# A minibinder against a bacterial SET domain protein

The target is a SET domain-containing protein from the Bacteroidota/Chlorobiota group, and the sequence used may cover just one domain of it.

Target sequence: MQFRLKKSTIIDAGIGVFATSFIKKGDKLHTLFHENDVIWVSNEDYDKLDIPHELKENFSIKFEDGYSMPGDFNRISVGWYLNHSDTPNLHSDEDYEYYASRDIQPGEELFIDYEGL

Starting minibinder, 77 residues: SRKLRKKLLRVAREALEPELSKLGFTHLYKYNIVREILDRLAEEFLPEGVEDADIDYDEFRRRVREVGVEVIAEALQ

A model of the two together, with the target as the first chain:
């Protein structure tokens, strides 16, 4: 399953992720991320990273006890570009596996609910 | 409750949107900022047993903007 990165349909949201084919409701989007493209680090380890703060914050998810982030900030999977919507077309399970919440046509932008993370 | 926390995150995001939109932050970075602000305010606004009716939303928005100045300043260092 292939995705396209291009300008988001949301003004000032930068790059978004777009479907290139039909995605059936309930389909798993397992190609958004690959091995080590989402790792967990403690707050302490995150603060020690020799990586510009702006780069870390643009490609990480903050939680109370740590961060979810790319394993390599020079190899950022397309899934890190998923934008937020209050009416998303994707949902996740507790392991951050993503599924289509409805049928998705080619050319549609893919959205998640950040407030559900 | 998780439902109330999600509501406060949305209210906080909306209260800061004018300031955050000026900074060119990604959606994810803006979200990280808002979560930090709420985490700093959680003892004040989300104590155990709190209900929606207990929340002074005008005071919450005021505190969000006040703390938001500090958090944004730290993010720009």

The site spans the target's Glu57 to Glu64, Trp80 to Asp86, and Asp113 to Leu117. The binder faces it with two helices and the loop before helix 2. All structures and outcomes here are predicted by a model, not measured.

Each round makes replacements in the baseline, the best binder so far.

## The two helices and the target's tail

Round 1 tries Lys6Thr and Asn32Trp. Lys6 forms a salt bridge with target Asp113, and Asn32 hydrogen-bonds to the target backbone at Glu57, Ser60 and Lys62. Upon these replacements, the complex is predicted to form about as readily. The binder shifts: Thr6 grazes target Asp86, while Trp32 lies against target Ile61 and Leu117, perhaps offsetting the lost polar contacts.

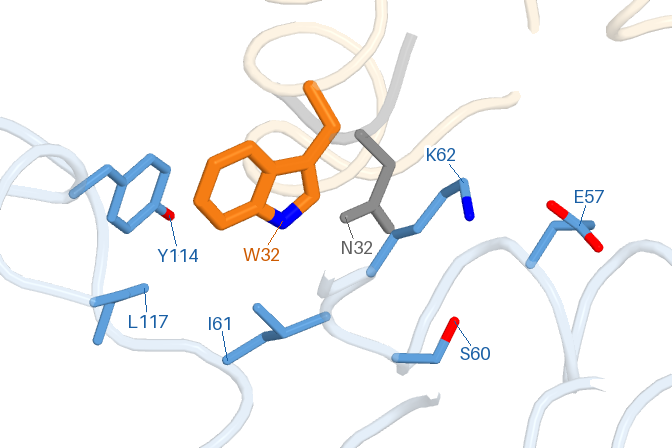
Asn32Trp near target Glu57, Ser60, Ile61 and Lys62, with the old side chain gray, the new one orange and the target's residues blue. Throughout, dashed lines are the polar contacts of just the one model drawn; only those that persist from model to model count as bonds in the text.

Round 2 pairs Arg2Gln with Leu9Ala in helix 1. Arg2 hydrogen-bonds to the backbone of target Gly116, and Leu9 rests on target Glu115. Relative to the baseline, the variant is expected to bind about the same. Its position on the target is uncertain, so contacts offer no explanation.

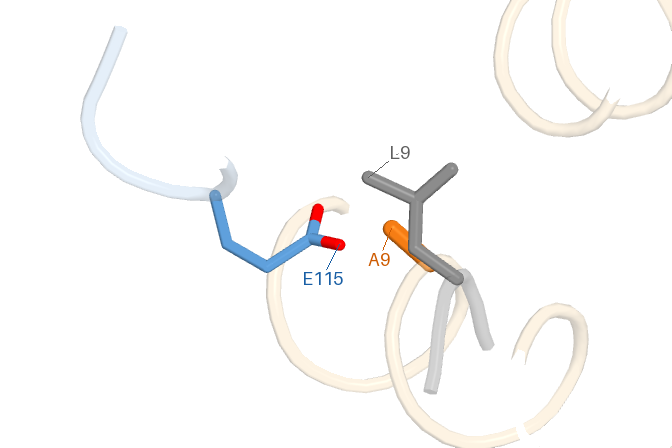
Leu9Ala beside target Glu115.

Round 3 brings Arg13Asn and Tyr29Phe. Arg13 bridges to target Asp86 and Glu115, while Tyr29 leans on target Glu57 and Asn58. Applied to this binder, the pair yields roughly equivalent predicted binding. A charge and a hydroxyl are gone, but no reliable structure shows the consequences.

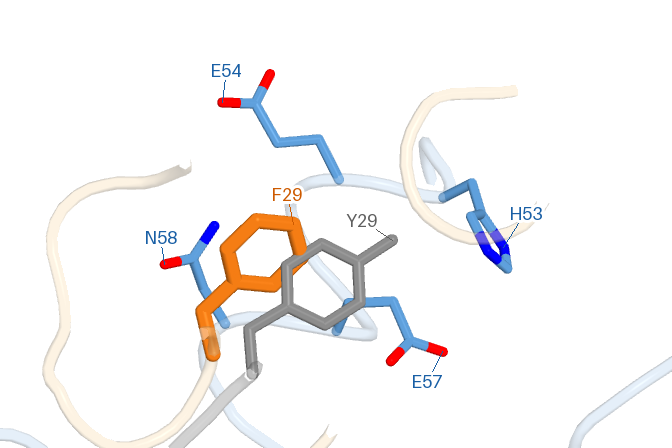
Tyr29Phe near target Glu57 and Asn58.

Round 4 tests Lys6Asn and Tyr31Asp. Lys6 pairs with target Asp113; Tyr31 touches target Tyr114 and Glu115 and bonds to the former's backbone. In this variant, the modelled association is about as strong as the baseline's. Asn6 bonds to the backbone of Glu115, while Asp31 sits near that residue's like charge. New salt bridges, from binder Arg5 to target Glu64 and binder Arg10 to target Asp113, may compensate.

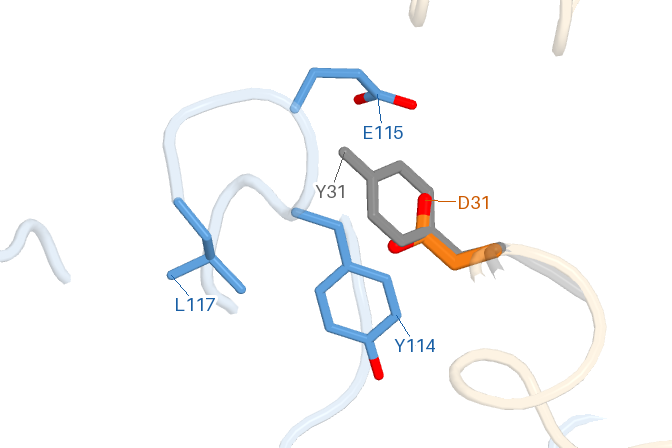
Tyr31Asp beside target Tyr114 and Glu115.

Round 5 makes Lys6Arg and His27Asn. Lys6 reaches target Asp113, and His27 nestles among target Ile10, Ala13, His84 and Tyr114, bonding to the His84 backbone. The complex is expected to form about as readily as before. The model cannot place this variant with confidence, leaving the shorter Asn27's fit unknown.

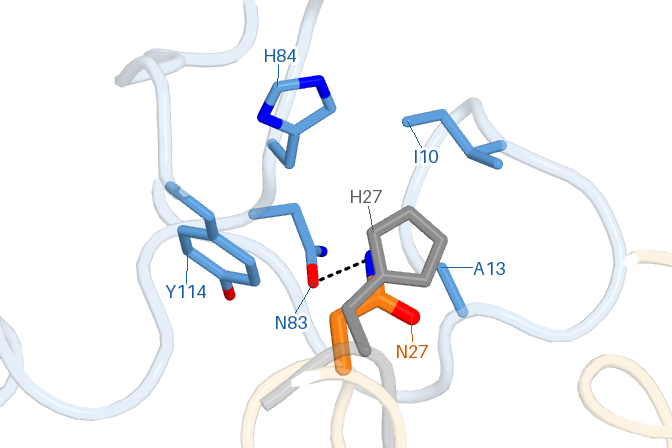
His27Asn among target Ile10, Ala13, His84 and Tyr114.

## Helix 2 and its flanking charges

Round 6 combines His27Gln, at that same spot by target His84, with Glu36Asp, which shortens the salt-bridge partner of target Lys62. This variant is predicted to bind much like the baseline. Gln27 keeps the backbone bond and touches target Ala13, Asn83 and Tyr114, so its amide seems a workable stand-in for the ring. Asp36 touches Lys62 without bridging, while binder Arg10 gains a bridge to target Glu115.

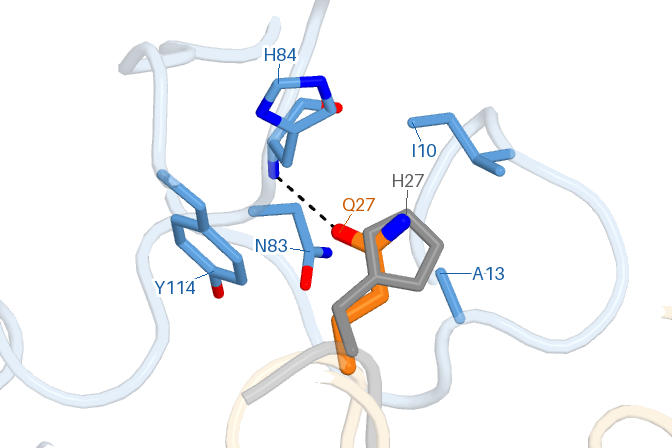
His27Gln near target Ala13, Asn83, His84 and Tyr114.

Round 7 introduces Tyr29Arg and Tyr31Trp. Tyr29 lies against target Glu57 and Asn58, and Tyr31 against target Tyr114 and Glu115. Together the replacements yield a binder predicted to be about level with the baseline. No dependable arrangement emerges to explain why.

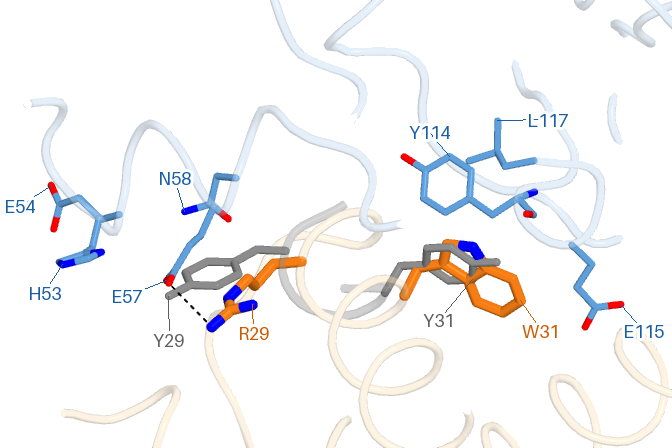
Tyr29Arg and Tyr31Trp with target Glu57, Asn58, Tyr114 and Glu115.

Round 8 tries Lys6Arg and Arg10Phe. Lys6 bridges to target Asp113, whereas Arg10 only brushes target Glu115. In this variant, computed binding is weaker than in the baseline, which therefore stays. The structure is unresolved, but trading a positive charge for an oily ring may suit this acidic patch poorly.

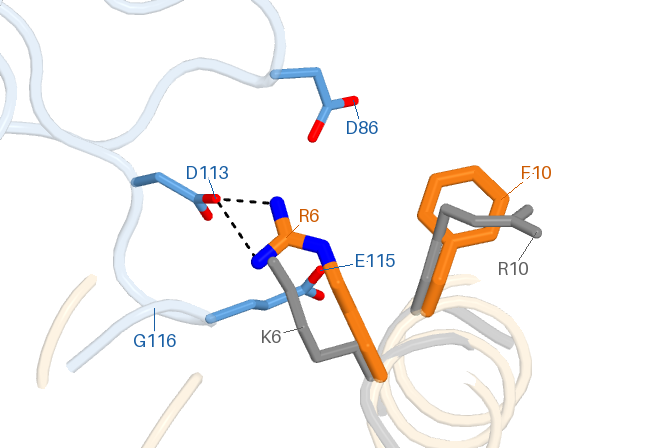
Lys6Arg and Arg10Phe near target Asp86, Asp113 and Glu115.

Round 9 joins Lys6Arg to Tyr29Lys, changing the neighbours of target Asp113 and Glu57, respectively. Upon these replacements, the modelled complex forms about as readily. Arg6 preserves the Asp113 salt bridge, and Lys29 makes one with Glu57. Binder His27 and Asn32 each lose a hydrogen bond to the target backbone, possibly cancelling any benefit.

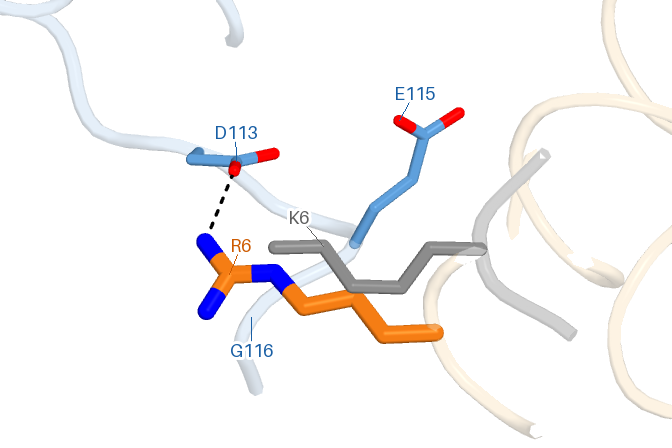
Lys6Arg beside target Asp113, Glu115 and Gly116.

Round 10 makes His27Gln and Asp39Phe. His27 bonds to the backbone of target His84, while Asp39 has no lasting contact with the target. Relative to the baseline, this variant is predicted to bind better, and both replacements carry forward. Gln27 behaves as in round 6, while Phe39 spreads over target Lys62, Phe63 and Glu64. Binder Arg35 also gains a bond to the backbone of target Leu117. Burying new surface under the ring is a plausible reason, though Phe39 is never tested alone.

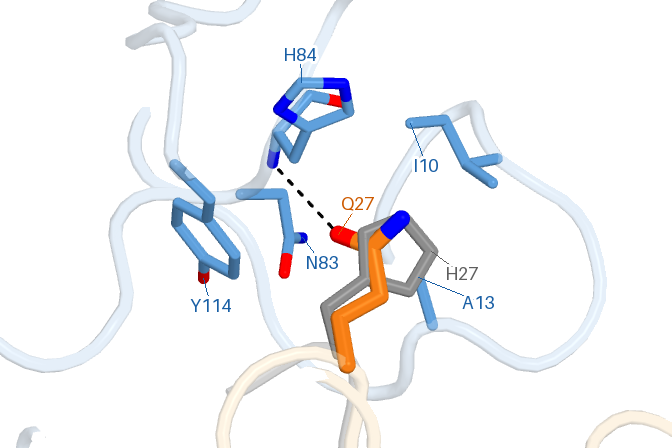
His27Gln among target Ile10, Ala13, Asn83, His84 and Tyr114.

Round 11 tests Tyr29Arg and Tyr31Met. In the new baseline, Tyr29 hydrogen-bonds to target His53 and touches Glu57 and Asn58; Tyr31 bonds to target His84 and Glu115 and touches Tyr114. The pair yields a tighter predicted binder and becomes the baseline. Arg29 lies along Glu57 and Asn58, and Met31 settles against target Ile61 and Tyr114. Flexible methionine may fit these hydrophobic neighbours while arginine complements the nearby acid, but their contributions cannot be separated.

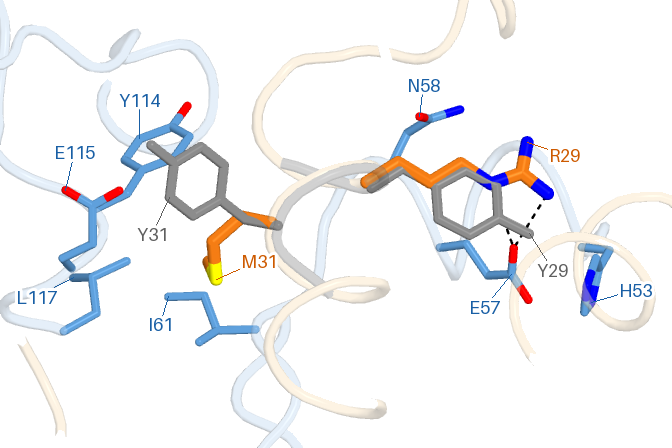
Tyr29Arg and Tyr31Met with target Glu57, Asn58, Ile61 and Tyr114.

## Around the target's Glu57

Round 12 pairs Arg10Lys with Arg29Met. Arg10 now bridges to target Asp86 and touches Glu115, while Arg29 rests on target Glu57 and Asn58. In this variant, predicted binding is far weaker than in the baseline. Both new side chains keep those contacts, so the contacts do not explain the drop. Losing the positive charge near Glu57 is one possibility.

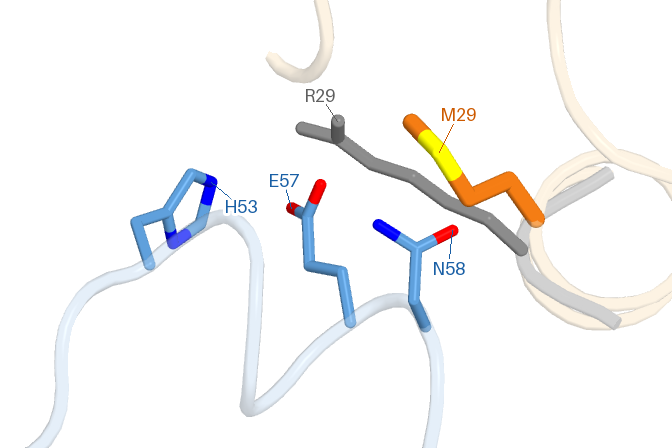
Arg29Met beside target Glu57 and Asn58.

Round 13 brings Arg2Glu and Arg29His. Arg2 only skims target Gly116, and Arg29 meets target Glu57 and Asn58. Upon these replacements, the complex is expected to form less readily. Glu2 finds no stable partner, and His29 retains only Glu57. Both changes make the binder less positive, which may matter against an acidic surface.

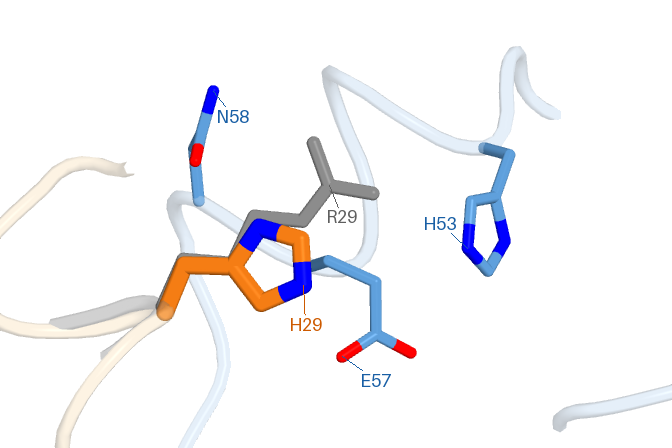
Arg29His near target Glu57 and Asn58.

## The loop, the Lys62 strand and the acidic patch

Round 14 tries Thr26Ser and Asn32Ser. Thr26, in the binder's loop, hydrogen-bonds to target Asn58; Asn32 bonds to the target backbone at Glu57, Ser60 and Lys62. Relative to the baseline, the variant is predicted to bind worse. Ser26 adds hydrogen bonding to Asn58, but Ser32 loses the Glu57 bond and contact with target Ile61. The smaller side chains may fill the interface less well.

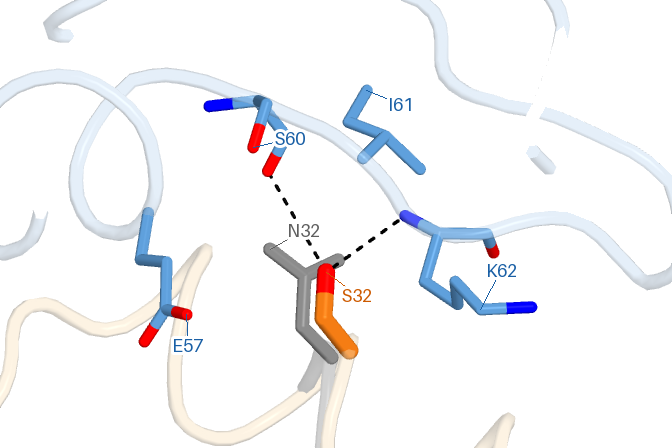
Asn32Ser near target Glu57, Ser60, Ile61 and Lys62.

Round 15 makes Arg10Met and Glu36Phe, replacing the salt-bridge partners of target Asp86 and Lys62, respectively. Applied to this binder, they yield looser modelled binding. Met10 still touches target Glu115 and Phe36 touches Lys62, but both bridges disappear. Nonpolar contact seems not to make up for the lost charge pairing.

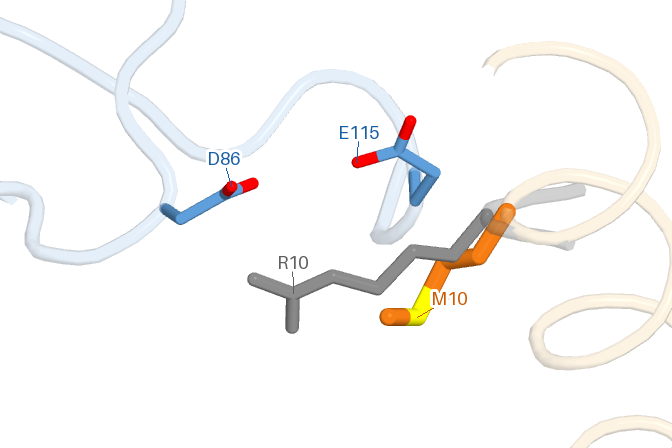
Arg10Met beside target Asp86 and Glu115.

Round 16 combines Arg10Lys with Thr26Ile. Arg10 bridges to target Asp86, and Thr26 both touches and hydrogen-bonds to target Asn58. In this variant, the computed association is stronger, making it the baseline. Lys10 keeps the bridge, and Ile26 rests on Asn58 without a hydrogen bond. No added contact explains the gain, though isoleucine may cover Asn58 better. Lysine's presence here also points suspicion at Met29 for round 12's drop.

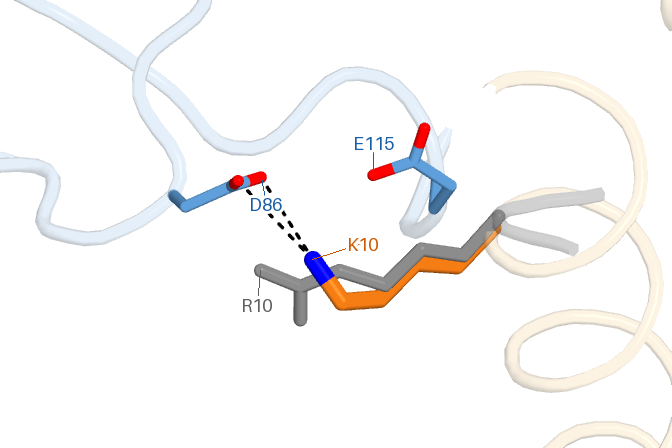
Arg10Lys beside target Asp86 and Glu115.

Round 17 tests Arg2Glu and Arg35Leu. Arg2 scarcely reaches target Gly116, while Arg35 hydrogen-bonds to the backbones of target Lys62 and Leu117. Upon these replacements, the complex is predicted to form far less readily. Glu2 again lacks a steady partner, Leu35 merely touches Lys62, and binder Lys6 loses its bridge to target Asp113. Leucine cannot supply arginine's hydrogen bonds, a likely cost, although Glu2 may share the blame.

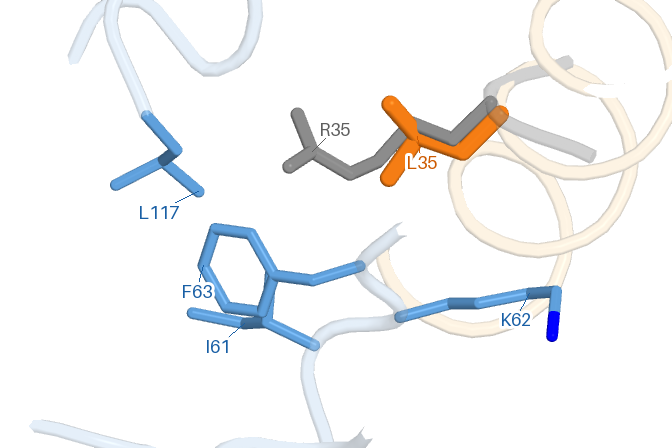
Arg35Leu near target Lys62 and Leu117.

## The whole interface

The best design comes from round 16 and carries Arg10Lys, Thr26Ile, His27Gln, Tyr29Arg, Tyr31Met and Asp39Phe. It is predicted to bind far better than the start, with a confidently modelled interface.

Final sequence: SRKLRKKLLKVAREALEPELSKLGFIQLRKMNIVREILFRLAEEFLPEGVEDADIDYDEFRRRVREVGVEVIAEALQ

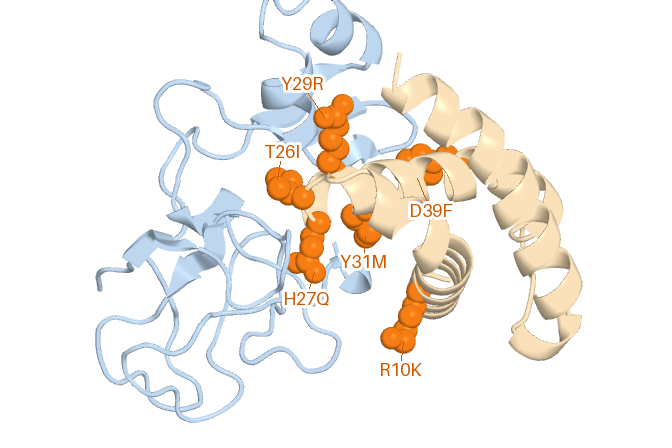
The final complex, with the target pale blue, the binder pale orange and side chains that differ from the start as orange spheres.

The predictions favor positive side chains at binder positions 6, 10 and 13, facing target Asp113, Asp86 and Glu115, and arginine at 29 beside target Glu57. They favor hydrogen bonds to the target backbone from Gln27, Asn32 and Arg35, plus Glu36 paired with target Lys62. Nonpolar contact comes from binder Ile26 on target Asn58, Leu28 on target Trp80 and Tyr114, Met31 on target Tyr114, and Phe39 across target Lys62 to Glu64.

Because replacements come in pairs, the cautions are tentative. The predictions discourage nonpolar residues at binder positions 10, 35 and 36, methionine or histidine in place of Arg29, glutamate at 2, and serines at 26 and 32 together.